# Substitutions in a minibinder against a restriction endonuclease

The target is a restriction endonuclease from Morganellaceae.

Target sequence: MKLNPNKNISSEAVTLTKAINMLLSESYEHKLKFLADKKISCEDWLKSELLFLMTEMKLSIWDRPRISKKPCRFADIGFTAADESLCDNYNFIEIKIWQYGTQNKHAKSTALDIKKLRDCDYKREHFLLIFTMLESAKSHEDIAAKWQEYRKKIENILEDEKYTGEIIIDNPLCFGGPFGVMLFSIKP

Starting binder sequence: MRRRVRVIVYDEDGEKLEEEEVEESKVDAVVLASASSDDKVSVFQMYDYDPKEDELYRVVIIVEDEDD

Predicted structure:
């Protein structure tokens, strides 16, 4: 799996990337490092902050949208910039945090999220957002080795699912570590 | 083994604004270490966003291992 450096991303991916960059700005750095250092679960917090930032960007948001009826399935976030906030105009996001020591569990749940987004009732582009969390005291070599391990597991999942979408973000180094971020476009 | 590092910057519309070869000493050590020794080319994509001006830049970092 390789990025195509000349490929443009959708306007929806641009919009989401802007919100993610605001979340990963200097104003959040200290809190994010605190959560990582104390190993505090932050998935719900990240979701809430991302929803708030999207509202500040004048987007319509949908908290925990139902994206499938049979079976009943939910995503973490829905957003749209469309003037009419119809359900068909939303793009959906699944958020995952990959923590050290539970990579196999995260890999399984990530594969399920890819299937959920691909098979949902709404045939628009959707997104998988993965944060990788490392303790801030790790050496650069240890951070890199764990990132490569996570990236390889994700690439294997994408290959197994016959993924053909776009890799929007591939950044092993948010705040100089301890966070890495990957953002994937999922097209039905 | 020597590494070549190129940094390419695109604007929001996908137009290339600049491309430059950068010395390894100016590249973050985690990015360099994350460029797998098994692959000849590693590509990373990150973004620089100015919310006051609503300006998004896509920064592509290409790490290439040179054969002797």

All structures and binding outcomes here are computed predictions, not experimental measurements.

## Y49R/R58K

Y49R/R58K is expected to weaken the complex greatly relative to the starting design. Binder Y49 originally rests against target K18, N21 and M22, while binder R58 hydrogen-bonds to the backbone of target P5 and K7. The variant cannot be placed reliably, perhaps because arginine brings a positive charge toward target K18 and lysine offers fewer hydrogen-bonding options.

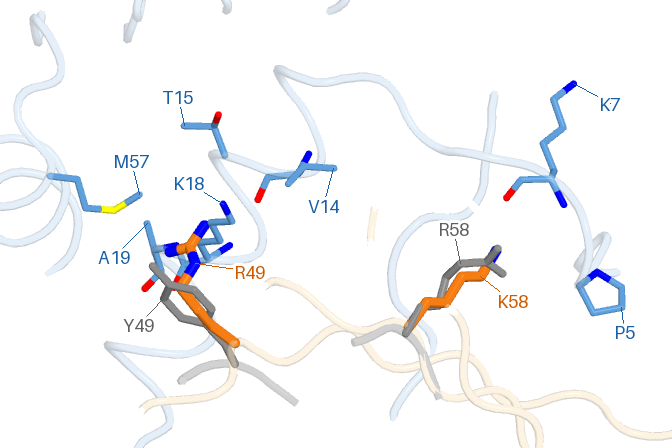
Y49R/R58K overlaid on the earlier pose near target P5, K7 and K18, with old side chains gray, new ones orange and target residues blue. Only one of the repeated predictions is pictured each time, with dashes for its possible hydrogen bonds; only those that persist from model to model count as bonds in the text.

## A33S/R58P

Predicted affinity following A33S/R58P is far lower, and the binding mode is uncertain. Binder A33 hydrogen-bonds to target Q148 through its backbone, which serine could also do. Proline is the likelier problem, since it removes arginine's hydrogen bonds and tends to disrupt strands.

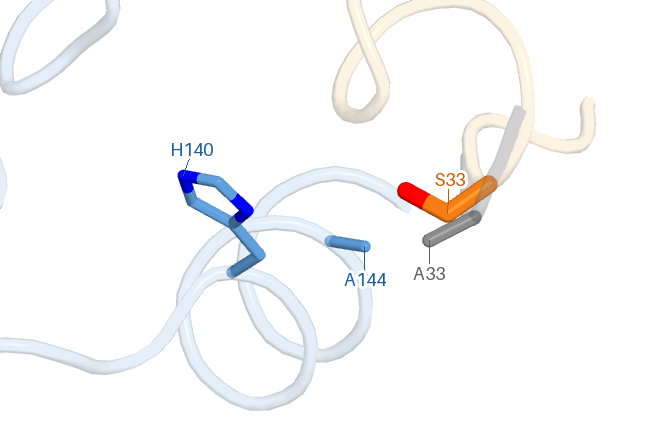
A33S overlaid on the earlier pose, beside target H140 and A144.

## G14L/V31L

With G14L/V31L in place, the binder is predicted to outperform the starting design, and both substitutions carry forward. Binder G14, in a loop, only grazes target N8, whereas leucine packs against it. In the helix, L31 keeps valine's contact with target L173. Added nonpolar surface may outweigh the contacts lost between binder Y10 and target P5, and between binder L56 and target V14.

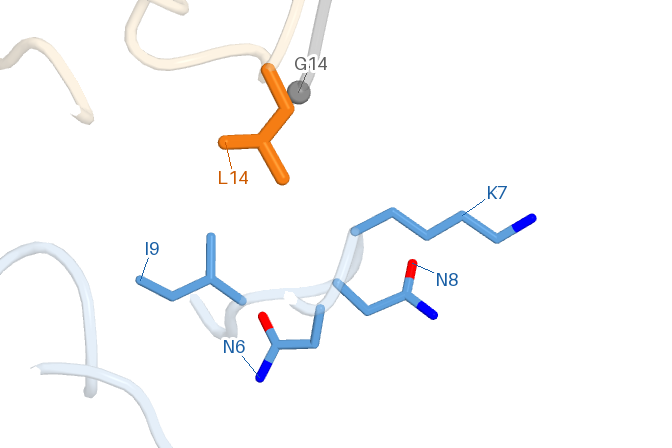
G14L beside target N6, K7, N8 and I9.

## E12D/D28L/L56K

E12D/D28L/L56K is expected to leave the complex much weaker than with the best design so far, and no dependable pose emerges. Beforehand, binder E12 forms a salt bridge with target K18, D28 touches target L173, and L56 lies against target T17 and K18. Shortening the acid while placing lysine near target K18 could spoil the local charge pairing.

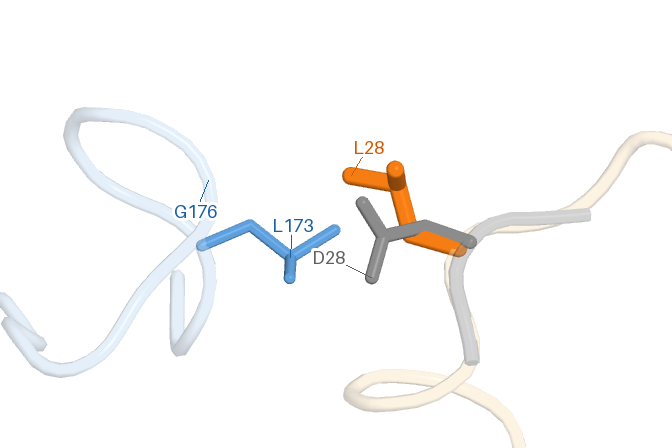
D28L overlaid on the earlier pose, near target L173 and G176.

## E12R/V30F

Computed affinity following E12R/V30F is about unchanged, so the pair is not kept. Arginine gives up binder E12's salt bridge to target K18 and its contact with target V14. On the helix, F30 keeps target I143 and L173, loses H140, and reaches W147, P172, G177 and P178. Binder S34 also gains a hydrogen bond to target W147, while some other contacts disappear. Gains and losses may cancel.

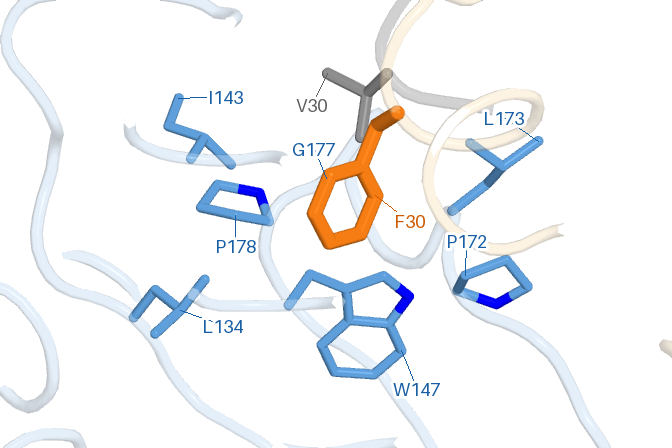
V30F among target I143, W147, P172, L173 and P178.

## Y47D/Y49W/R58Q

Carrying Y47D/Y49W/R58Q, the binder is modelled to fall far below the best design so far, without a trustworthy pose. Binder Y47 normally extends from its strand onto target I9, T17, I168 and I169. A short, charged aspartate probably suits this largely nonpolar patch poorly, though the bulkier W49 or shorter Q58 could contribute.

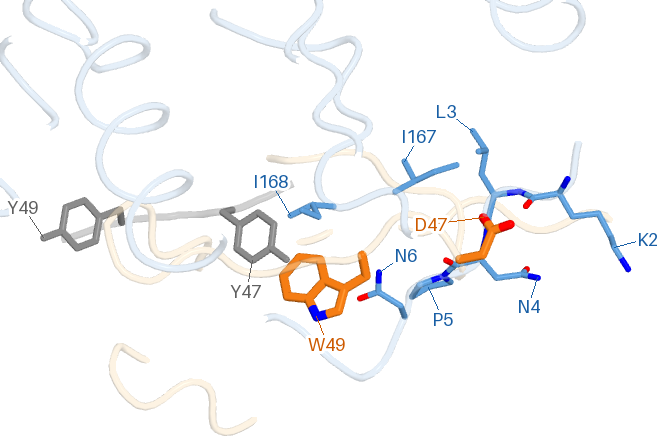
Y47D/Y49W overlaid on the earlier pose, with target K2 through N6, I167 and I168.

## L31V/S37E

L31V/S37E is expected to weaken the complex. The restored valine still touches target L173, while loop residue E37 finds no stable partner where serine brushed target Q148. Binder S34 loses contact with target P172, though binder V30 gains it. Leucine may fit position 31 better, but the contacts do not clearly explain the decline.

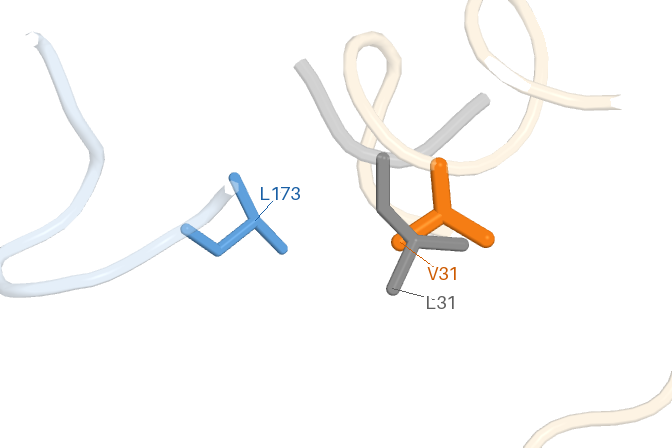
L31V against target L173.

## E12W/D28I

Modelled affinity after E12W/D28I turns out far lower. Both new loop residues make contact: W12 with target I9 and V14, and I28 with target L173 and G176. However, the salt bridge to target K18 disappears, along with binder S34's contact with target P172 and binder Q45's hydrogen bond to target I167. The extra hydrophobic packing apparently does not compensate here.

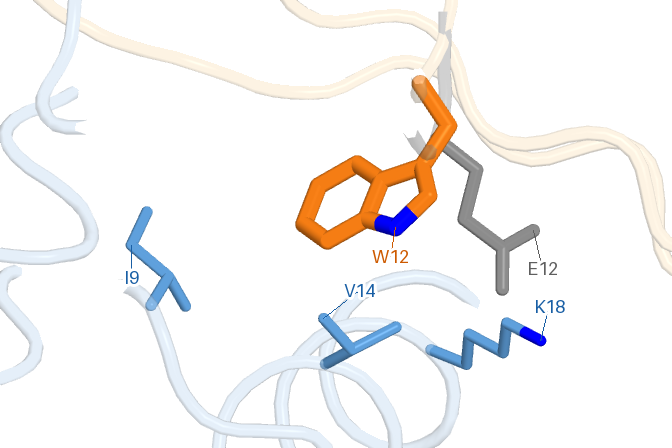
E12W near target I9, V14 and K18.

## E12D/D38Y

With E12D/D38Y, the binder is predicted to trail the best design so far by a wide margin, and its placement is unresolved. Aspartate may reach target K18 less easily than glutamate does. Tyrosine also replaces a loop acid that lightly touched target K152, so either change could cost favorable electrostatics.

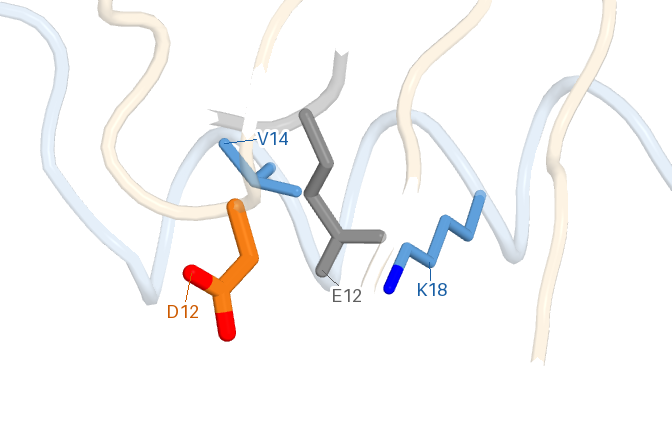
E12D near target V14 and K18.

## F44A/P51Q

F44A/P51Q is expected to destabilize the complex severely, leaving no reliable pose. Binder F44 sits on a strand against target P172, and alanine removes its ring. Binder P51 has no persistent target contact in the best design so far, but replacing it could loosen its loop.

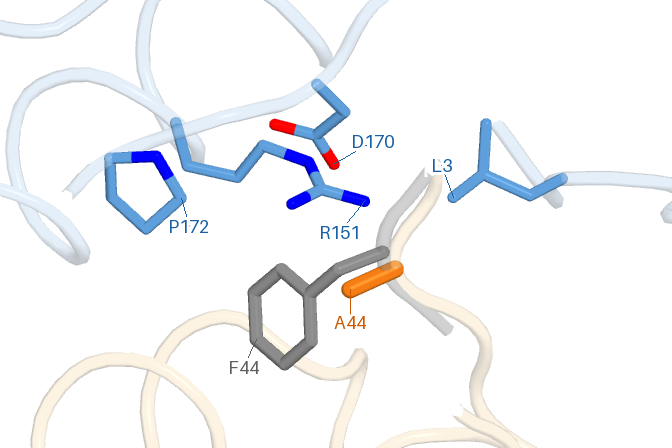
F44A with target L3, R151, D170 and P172.

## E12D/Q45E/R58W

Predicted affinity drops sharply following E12D/Q45E/R58W, and the bound arrangement is uncertain. Binder Q45 had hydrogen-bonded to the backbone of target I167 and I168. Glutamate lacks that side-chain donor and would bring negative charge near target D170. The shorter D12 and bulky W58 may add to the loss.

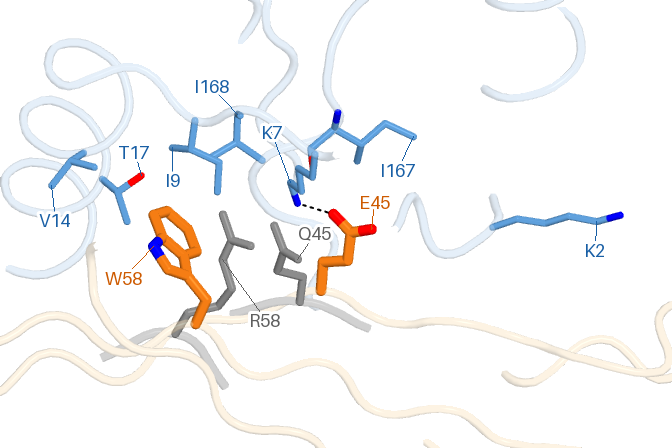
Q45E/R58W with target K7, I9, T17, I167 and I168.

## L31I/F44V/Y47Q

With L31I/F44V/Y47Q in place, the binder is computed to do far worse than the best design so far, with no convincing pose. Binder L31 had covered target L173, F44 target P172, and Y47 the patch around target I168. Losing two aromatic rings plausibly removes too much packing.

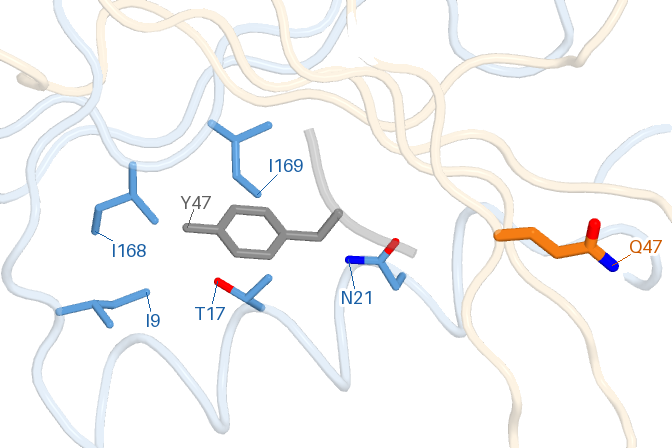
Y47Q overlaid on the earlier pose, among target I9, T17, N21, I168 and I169.

## L14N/R58Y

L14N/R58Y is expected to weaken the complex greatly, and the new contacts cannot be assigned. Polar asparagine replaces the leucine lying against target N8. Binder R58 only skims target K7 in the best design so far, so any cost of replacing it may involve charge or shape more than direct contact.

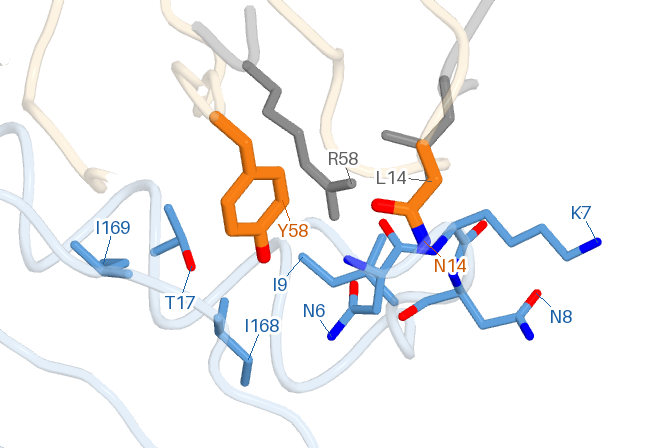
L14N/R58Y overlaid on the earlier pose, near target N6 through I9, T17 and I168.

## E18S/Q45I

Predicted affinity following E18S/Q45I turns out far higher, and both substitutions carry forward. Binder I45 gives up glutamine's hydrogen bonds to target I167 and I168 but packs against target I169, while the backbone pairing with target D170 survives. Isoleucine favors strands and suits nonpolar neighbors, making it the likelier contributor. Binder position 18 makes no lasting target contact before or after, although an indirect effect remains possible.

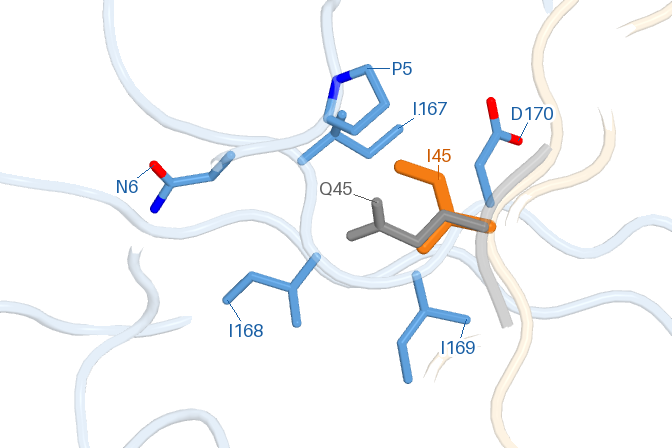
Q45I beside target P5, N6 and I167 through D170.

## D28N/A33E/V43T

With D28N/A33E/V43T added, the binder is predicted to outperform the best design so far, and all three are kept. Binder N28 retains contact with target L173, and T43 settles against target P5, which valine only brushed. Binder E33 keeps the backbone hydrogen bond to target Q148 and now touches target E141, despite their like charges. Elsewhere, binder I45 gains packing with target D170, and binder R58 trades contact with target P5 for a hydrogen bond to target N6. No single substitution can be credited.

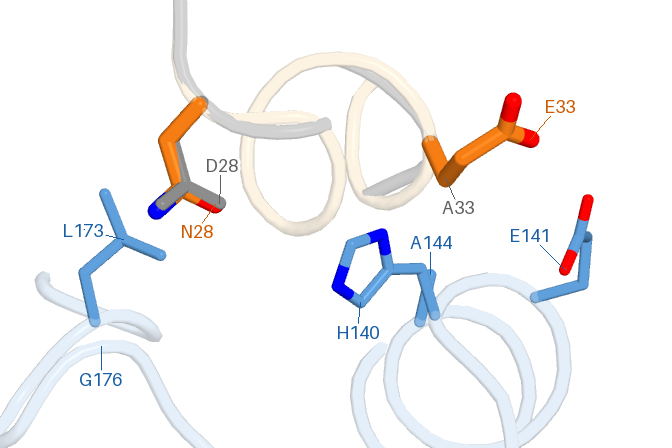
D28N/A33E near target H140, E141, A144, L173 and G176.

## The resulting binder

The best design overall carries G14L/E18S/D28N/V31L/A33E/V43T/Q45I. It is predicted to bind far better than the starting design, with a confidently modelled interface.

Final binder sequence: MRRRVRVIVYDEDLEKLSEEEVEESKVNAVLLESASSDDKVSTFIMYDYDPKEDELYRVVIIVEDEDD

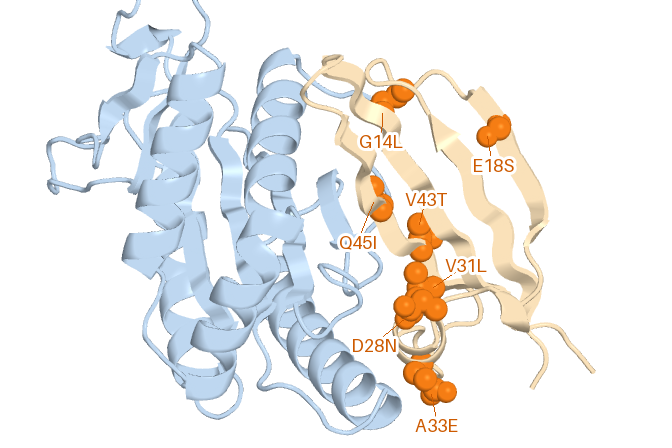
The whole final complex, with the target pale blue, the binder pale orange and side chains that differ from the start as orange spheres.

## What this target wants from a binder

The predictions favor a binder strand that pairs with the backbone of target D170 and presents hydrophobic side chains: F44 for target P172, I45 for target I167 and I169, and Y47 for target T17, I168 and I169. On one flank, binder V30 and L31 cover target L173, while nearby backbone groups hydrogen-bond to target Q148. On the other, binder L14 meets target N8 and I9, and R58 hydrogen-bonds to target N6. Around target K18, the favored arrangement combines binder acids E12 and D54 with packing from Y49 and L56.

The predictions disfavor designs that remove the rings at binder positions 44 or 47, put positive charge at 49 or 56, shorten E12 to aspartate, or replace R58. Because every substitution is tested alongside others, these position-by-position preferences remain inferences.